# Mutating a minibinder against a pyridoxamine 5'-phosphate oxidase domain protein

The target was a pyridoxamine 5'-phosphate oxidase N-terminal domain-containing protein from Loigolactobacillus, possibly just one domain of it.

Target sequence: MSAKDKFDQIMQEATQVSIATLTVDGKAPDVRIVLFVYLPTTHQLLFMTGTNAPKVAQIAAHSAAAFTTQAVGNQNFARAKQAKVQKVTPTEAMKKAYSDKFPATAAYAAHSDFFTVDFDSVAVTADNQTETITF

Starting binder, 72 residues: MIRARNEGRFFIIEIDGVENGRLTRSERLFVLQVLLDFDLGLSNIVDTSYDPDRKIKTVTIRAKPGAVIEMN

Structure prediction before any mutation:
């Protein structure tokens, strides 16, 4: 199984990712878990959150981010040391992708902001090996 | 159907169509989504109740001051 196939499998199976952002003043990291869906066509994570969450202001001030997924299977996970997070107006395809993975959240989307996470490379840990994928 | 509202400093989440008091994985992930959005944990769930006649599960979450939830 290729590193790309392992990555796709991890991103399909995982529901939670820890995403790090900068505080509004840019002087410190802050990190929290969010639910996410992976968009394979554009190589992005998509997550939504309530509009009053502290991460919303942080992302508006600084797009710099990093992430690591929850571990799935036999300690498989994916990690990006450098990523960019941005608020987006979700397309119908984005909303469908999120609700397909999290059907009970569909009504909550109307009360949430959506964010994409872009990354040029990701480290995939699977089968006790780590490989880097560049997009 | 899922509804959520404030009652004072509490979030009240009502989930219809729940069989035998057991939330599906999707319904549990919705509750998790709410907790994560407001930087809360499982300890903030202060009550759960189930009405077997109506098949409604109610989850009561102690929120932080100023936090607002509303959905129908």

The site combined target strands carrying Gln16, Ile33 to Leu35, Met48 and Thr49 with a mostly helical stretch from Tyr98 to His111. The binder laid its first helix across both, with further contacts from its first strand and a loop near its C-terminus. All structures and effects on binding here were computed, not measured. Each step mutated the best design up to that point, called the parent.

## Step 1: aspartate 37 to phenylalanine, methionine 71 to leucine

Binder Asp37, in the helix, hydrogen-bonded to the target's Thr49, Tyr108 and Gly50 backbone. Binder Met71, in the terminal loop, rested against target Ala107 and Tyr108.

Computed against the parent, the pair was strongly negative for binding. No reliable pose emerged. Losing the aspartate's hydrogen bonds was a plausible cause, though either mutation could have contributed.

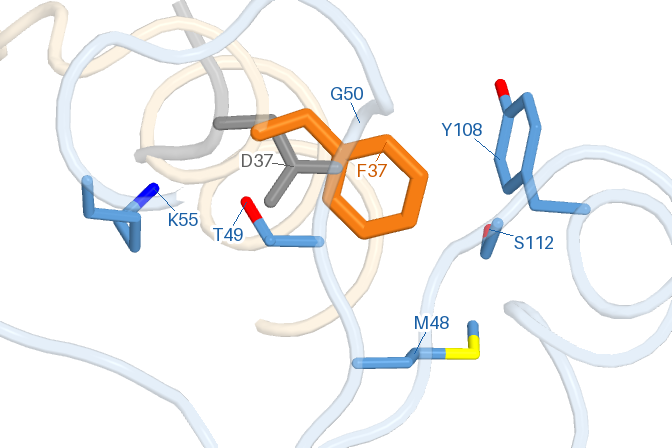
Aspartate 37 (gray) to phenylalanine (orange), with target residues including Thr49, Gly50 and Tyr108 in blue. Dashes in these pictures mark polar contacts in a single prediction; the discussion ignores those that don't recur across predictions.

## Step 2: arginine 25 to glutamine, aspartate 37 to leucine

In the binder helix, Arg25 only grazed target Thr15, while Asp37 held its hydrogen bonds around target Thr49.

These mutations were predicted to disfavor binding heavily, and the binder could not be placed with confidence. Leucine is close to aspartate in size but has no side-chain hydrogen bonds to offer, which hinted that polarity mattered here. The glutamine's share was unknown.

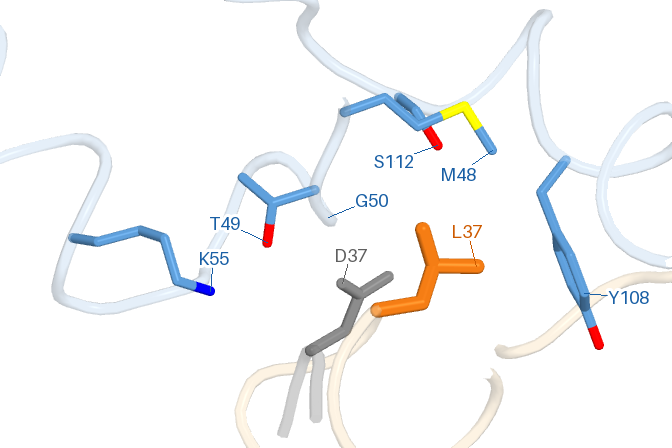
Aspartate 37 to leucine, beside target Thr49, Gly50 and Tyr108.

## Step 3: glutamine 33 to isoleucine

Binder Gln33 reached from the helix to pack against target Leu35 and Tyr108, and hydrogen-bonded to target Tyr98 and the Met48 backbone.

The mutation was likely a major setback. The model gave no dependable pose, perhaps because short, branched isoleucine could supply neither glutamine's reach nor its amide.

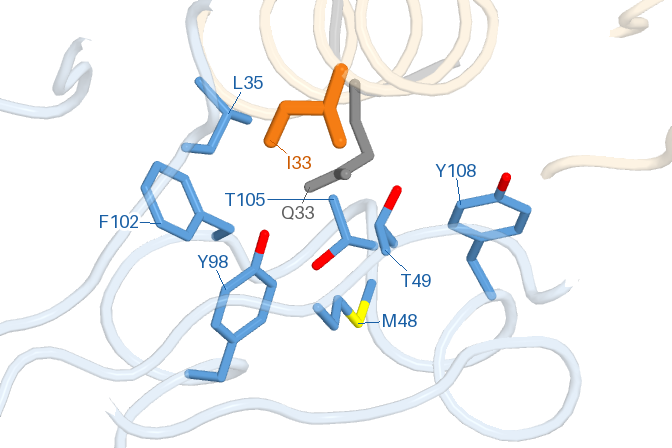
Glutamine 33 to isoleucine, laid onto the parent's pose among target Leu35, Met48, Tyr98 and Tyr108.

## Step 4: phenylalanine 38 to valine

Phe38, in the binder helix, made only glancing contact with target Tyr108.

Compared with the parent, valine was flat for predicted binding and was not kept. It brushed target Ala53 and Lys55. Among other shifts, the binder's Leu36 backbone gained a hydrogen bond to target Lys55, while its Asp37 lost the one to target Thr49. Gains and losses may have cancelled.

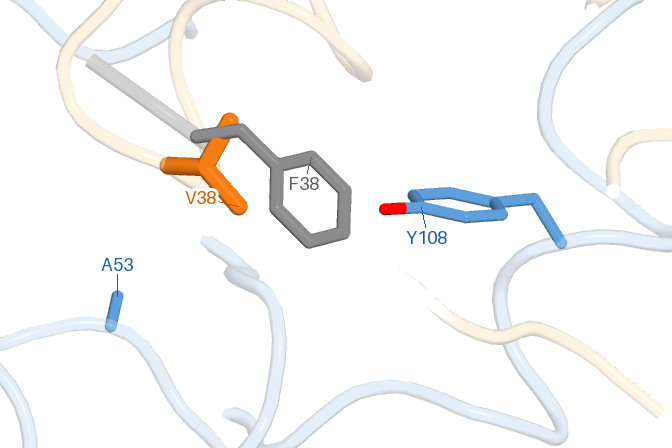
Phenylalanine 38 to valine, near target Ala53 and Tyr108.

## Step 5: isoleucine 2 to valine, aspartate 37 to phenylalanine

Ile2, on the binder's first strand, touched target Ala104. Binder Asp37 bridged target Thr49, Gly50 and Tyr108.

Together the mutations were predicted to disfavor binding, with no trustworthy pose. The drop was milder than in step 1, but the shared phenylalanine again cast suspicion on the loss of Asp37.

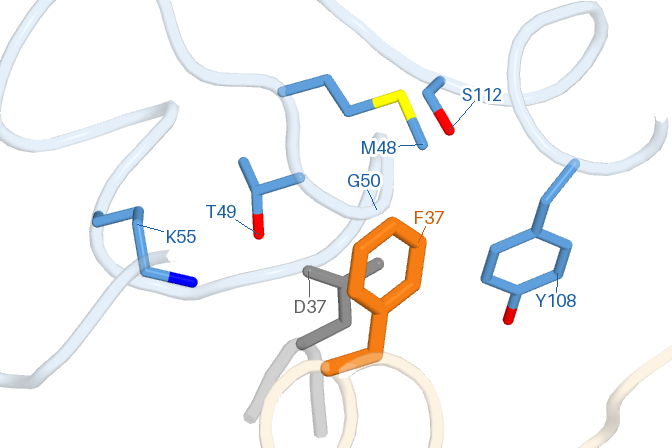
Aspartate 37 to phenylalanine, with target Thr49, Gly50, Lys55 and Tyr108.

## Step 6: methionine 71 to asparagine

The binder's Met71 lay against Ala107 and Tyr108 on the helical side of the target site.

Asparagine was likely a setback. It made no lasting target contact, and binder Leu36 also lost touch with target Val34. A short polar side chain probably could not cover the patch that methionine had reached.

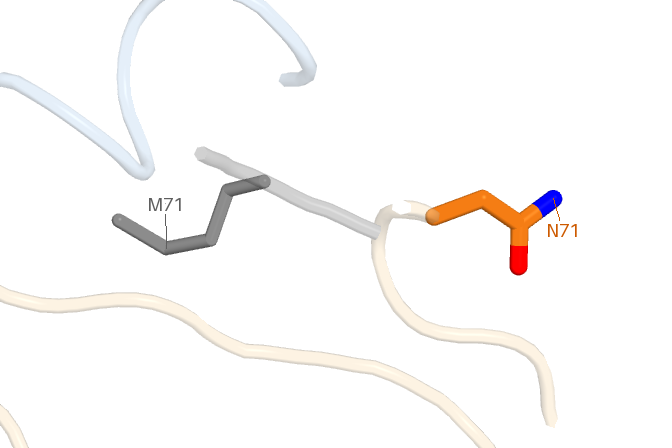
Methionine 71 to asparagine, with the parent laid onto the new pose and no target residue near enough to draw.

## Step 7: methionine 71 to tyrosine

Here an aromatic side chain replaced the same binder methionine, next to target Ala107 and Tyr108.

Modelled against the parent, it was negative for binding. Tyrosine kept target Tyr108 and reached Gly50 but gave up Ala107, so it may have settled in a less useful position.

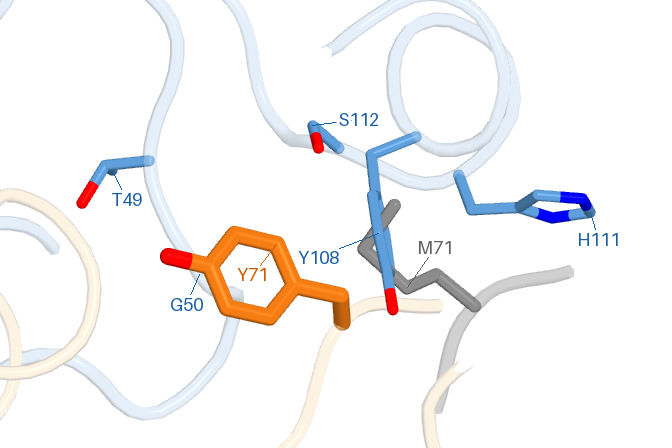
Methionine 71 to tyrosine, with the parent laid onto the new pose, near target Gly50, Tyr108 and His111.

## Step 8: phenylalanine 30 to histidine

Phe30, in the binder helix, sat against target Ala104, Thr105 and Tyr108.

Histidine at this spot was predicted to disfavor binding strongly, and the docking became uncertain. Its polar ring was probably costly to bury against methyl groups and a tyrosine ring.

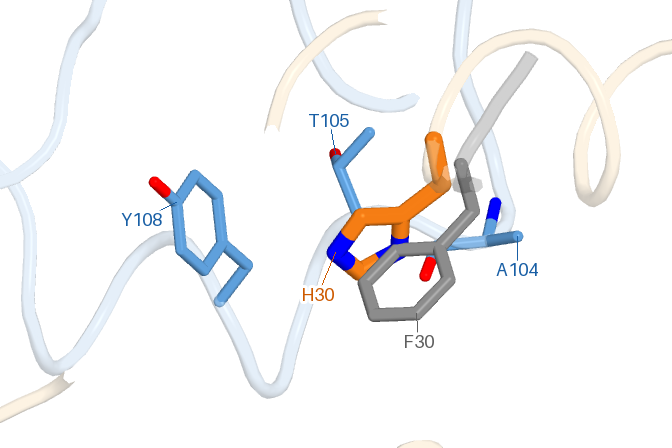
Phenylalanine 30 to histidine, facing target Ala104, Thr105 and Tyr108.

## Step 9: phenylalanine 38 to asparagine, glutamate 70 to lysine

Binder Phe38 skimmed target Tyr108. Glu70, in the binder's terminal loop, made a backbone hydrogen bond to target His111.

The pair was likely a setback. With no reliable pose, the contacts could not explain the loss or assign it to either mutation.

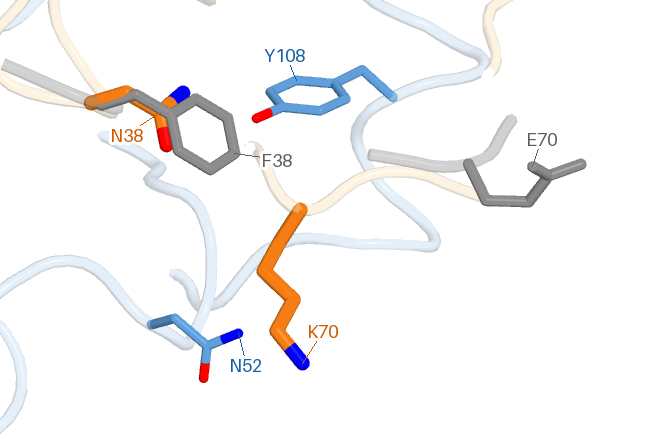
Phenylalanine 38 to asparagine and glutamate 70 to lysine, laid onto the parent's pose near target Asn52 and Tyr108.

## Step 10: methionine 71 to phenylalanine

Binder Met71, on target Ala107 and Tyr108, was exchanged for a ring without tyrosine's hydroxyl.

The computed result was flat for binding, so methionine stayed. Phenylalanine retained both contacts and added target His111. Taken with asparagine and tyrosine, this suggested that the position suited a nonpolar group able to cover Ala107 as well as Tyr108.

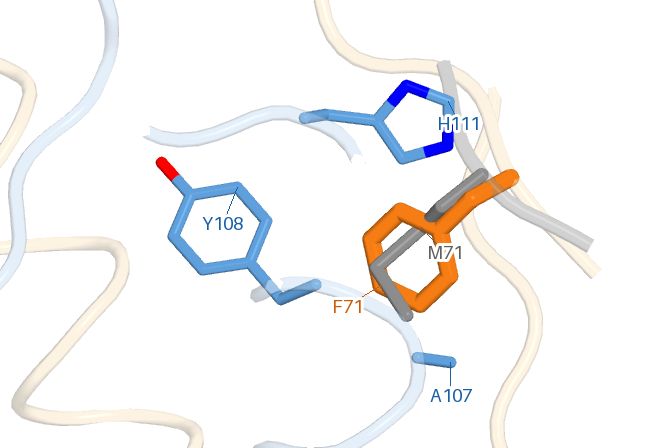
Methionine 71 to phenylalanine, beside target Ala107, Tyr108 and His111.

## Step 11: phenylalanine 30 to leucine

The ring of binder Phe30 covered target Ala104, Thr105 and Tyr108.

Leucine was predicted to favor binding, and this variant became the parent. It kept the first two contacts and released Tyr108. Meanwhile, binder Gln33 gained packing against target Met48, and binder Glu70 packed against and hydrogen-bonded to target His111. Unlike histidine, leucine kept the patch hydrophobic, and its smaller size may have let other residues settle closer.

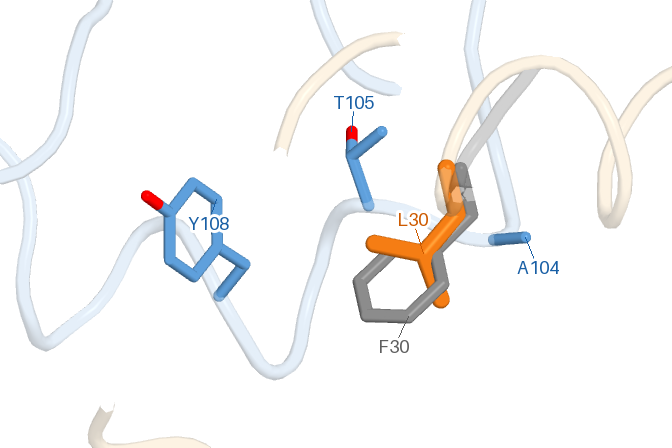
Phenylalanine 30 to leucine, with target Ala104, Thr105 and Tyr108.

## Step 12: glutamate 27 to leucine, leucine 36 to glycine

In the binder helix, Glu27 hardly reached target Ala104, whereas Leu36 lay across the target strand at Ile33, Val34 and Leu35.

This was likely a major setback. Leu27 packed against Ala104, but Gly36 held no stable contact. The pose shifted, costing the binder its Ile2 contact and Ser26 hydrogen bond to target Ala104, and its Leu29 contact with target Phe102. Glycine plausibly removed an anchor and loosened the helix, although neither mutation was tested alone.

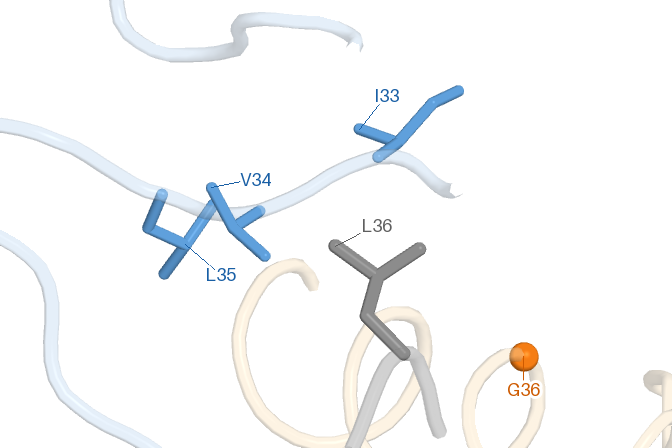
Leucine 36 to glycine, opposite target Ile33, Val34 and Leu35.

## Step 13: leucine 42 to glutamate

Leu42 sat in a binder loop without any persistent target contact.

Set against the parent, glutamate was flat for computed binding and was not kept at this step. It also stayed off the target, which probably explained the tolerance, even though binder Leu29 lost a contact with target Leu35.

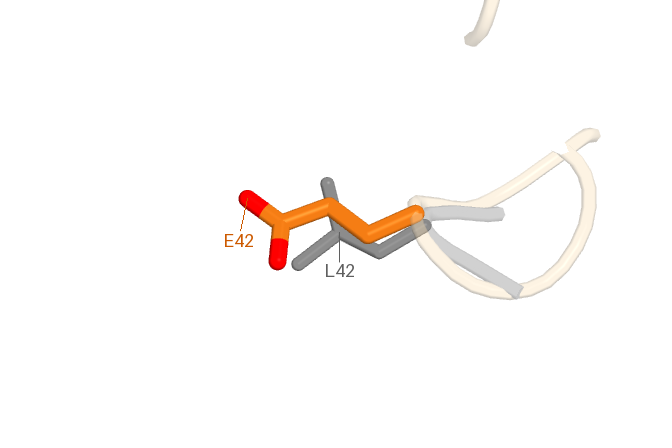
Leucine 42 to glutamate, with no target residue close enough to show.

## Step 14: leucine 30 to phenylalanine, glutamate 70 to lysine

Binder Leu30 touched target Ala104 and Thr105, while binder Glu70 packed against target His111 and hydrogen-bonded to it.

The pair was predicted to favor binding, and both mutations were carried forward. Phe30 regained target Tyr108, and Lys70 leaned on His111 without the hydrogen bond. Binder Gln33 picked up target Thr105 and binder Phe38 picked up target Thr51, while binder Leu29 left target Leu35.

This new parent differed from the start only by Lys70, so the lysine accounted for the predicted gain over the start, perhaps through packing by its long side chain. That also made Asn38 the likelier problem in step 9.

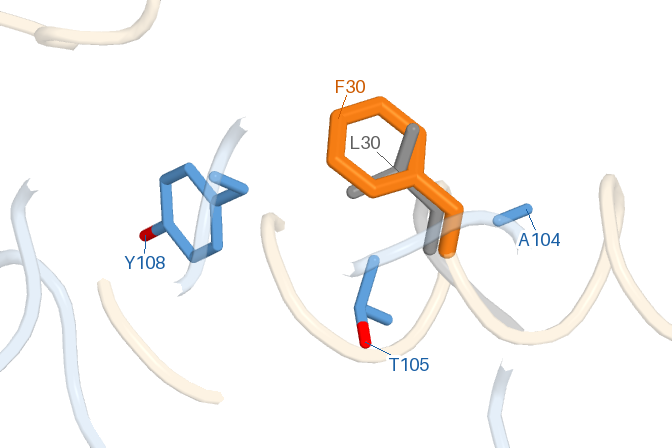
Leucine 30 to phenylalanine, against target Ala104, Thr105 and Tyr108.

## Step 15: glutamate 27 to aspartate

Glu27, in the binder helix, had only marginal contact with target Ala104.

Shortening it was likely a major setback. Aspartate grazed the same residue, so the contacts did not explain the result. Its lower helix propensity was one possible cause.

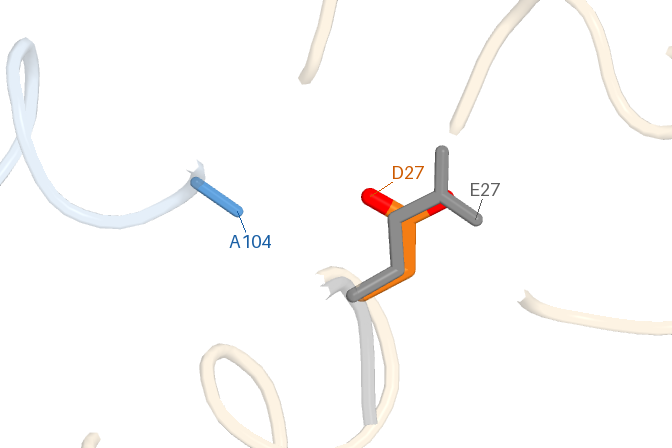
Glutamate 27 to aspartate, near target Ala104.

## Step 16: aspartate 37 to threonine

Binder Asp37 still hydrogen-bonded to target Thr49, Tyr108 and the Gly50 backbone.

Computed against the parent, threonine was strongly negative for binding. It touched Thr49 and made a backbone hydrogen bond to target Lys55, but the original bonds were gone. Binder Phe38 also lost target Thr51, and binder Met71 lost target Ala107. This single mutation suggested that being small and polar was not enough, and that the site needed the carboxylate's arrangement of acceptors.

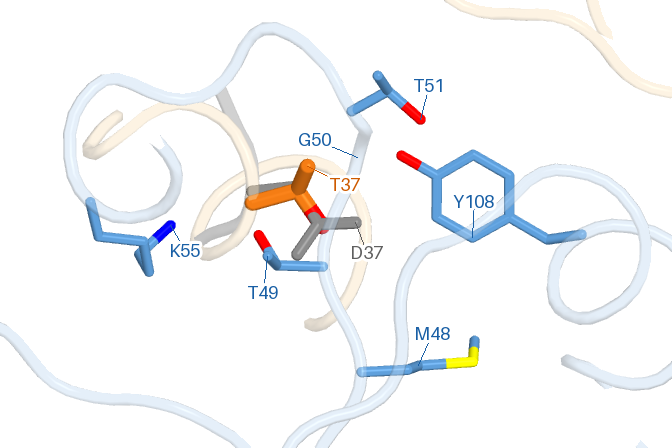
Aspartate 37 to threonine, among target Thr49, Gly50, Lys55 and Tyr108.

## Step 17: valine 34 to isoleucine, leucine 42 to glutamate

The binder's own Val34, in the helix, packed against target Tyr108. Its Leu42 remained off the interface.

These mutations were predicted to favor binding, and both entered the parent. Ile34 still met Tyr108, and Glu42 made no consistent contact. Glu42 alone had been neutral on an earlier parent, so a closer fit from isoleucine's extra carbon was the likelier explanation, though Ile34 was never tested by itself.

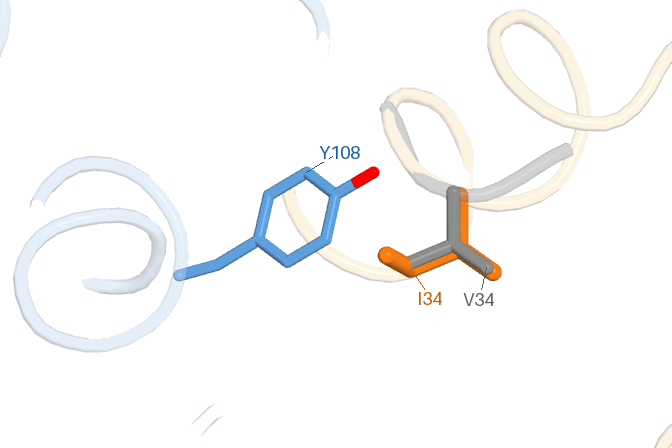
Valine 34 to isoleucine on the binder, beside target Tyr108.

## Step 18: serine 26 to glutamate, phenylalanine 30 to arginine

Ser26, in the binder helix, nestled against target Pro103 and hydrogen-bonded to the Ala104 backbone. One turn along, binder Phe30 covered target Ala104, Thr105 and Tyr108.

The pair was likely a major setback, and no convincing pose remained. Two long, charged side chains probably fitted poorly on this close, largely nonpolar surface, but their separate effects were unknown.

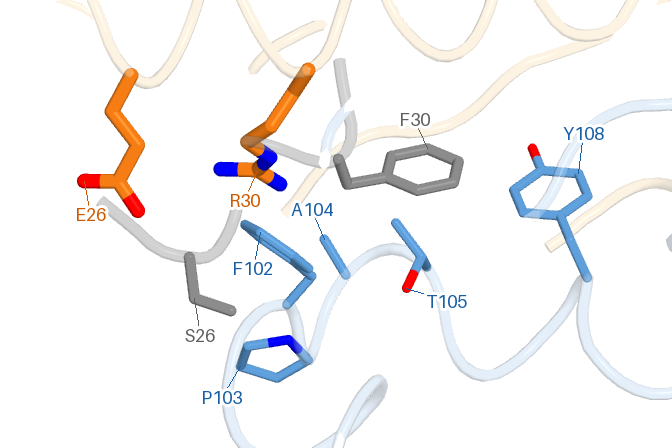
Serine 26 to glutamate and phenylalanine 30 to arginine, along target Phe102 to Thr105 and Tyr108.

## Step 19: phenylalanine 30 to tryptophan, glutamine 33 to valine

Binder Phe30 and Gln33 both touched target Thr105 and Tyr108. Phe30 also met target Ala104, while Gln33 packed against target Leu35 and Met48 and hydrogen-bonded to Tyr98.

Relative to the parent, the pair was strongly negative for predicted binding, leaving the pose unresolved. Valine echoed the branched isoleucine of step 3, and tryptophan may have added crowding.

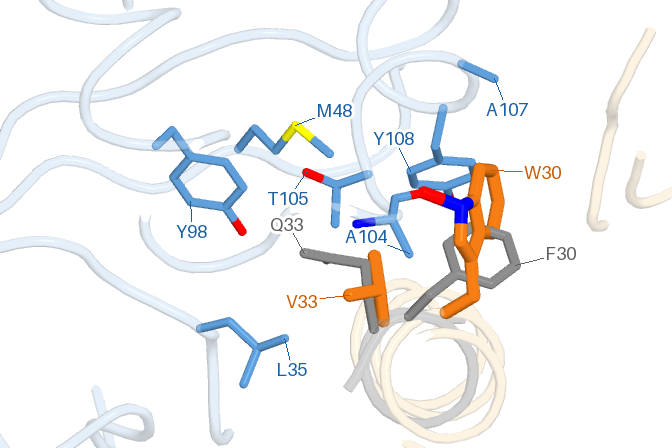
Phenylalanine 30 to tryptophan and glutamine 33 to valine, with target Leu35, Met48, Tyr98, Thr105 and Tyr108.

## The final design and what the predictions favored

The best design came from step 17, and its predicted binding was far better than that of the start. It carried valine 34 to isoleucine, leucine 42 to glutamate and glutamate 70 to lysine, and its modelled interface was confident.

Final binder: MIRARNEGRFFIIEIDGVENGRLTRSERLFVLQILLDFDLGESNIVDTSYDPDRKIKTVTIRAKPGAVIKMN

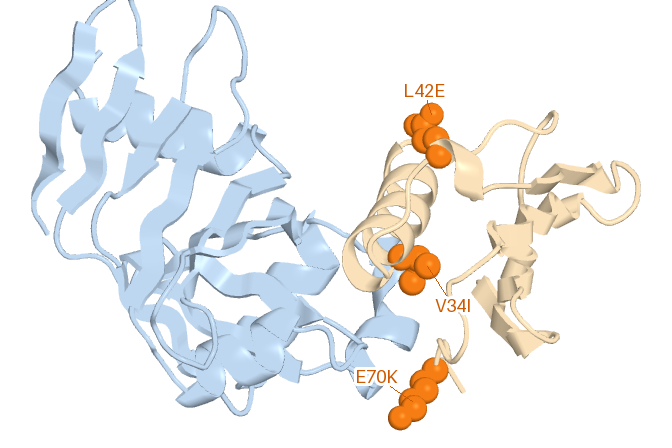
The final complex, with the target in pale blue, the binder in pale orange and side chains that differ from the start as orange spheres.

The predictions favored a binder helix with polar anchors set among hydrophobic side chains. Binder Asp37 hydrogen-bonded to the target's Thr49 to Thr51 stretch and Tyr108, Gln33 reached target Tyr98, and small Ser26 met the target's Ala104 backbone. Around them, phenylalanine or leucine suited binder position 30, Ile34 lay on target Tyr108, and binder leucines 29, 32 and 36 covered target Phe102 and the strands. In the binder's terminal loop, the predictions favored lysine at 70 against target His111, and methionine or phenylalanine at 71.

They argued against replacing binder Asp37 or Gln33, putting polar side chains at 30 or 71, shortening Glu27 to aspartate and, less certainly, placing glycine at 36. There was more freedom toward the edges, where position 38 tolerated valine and position 42 tolerated glutamate.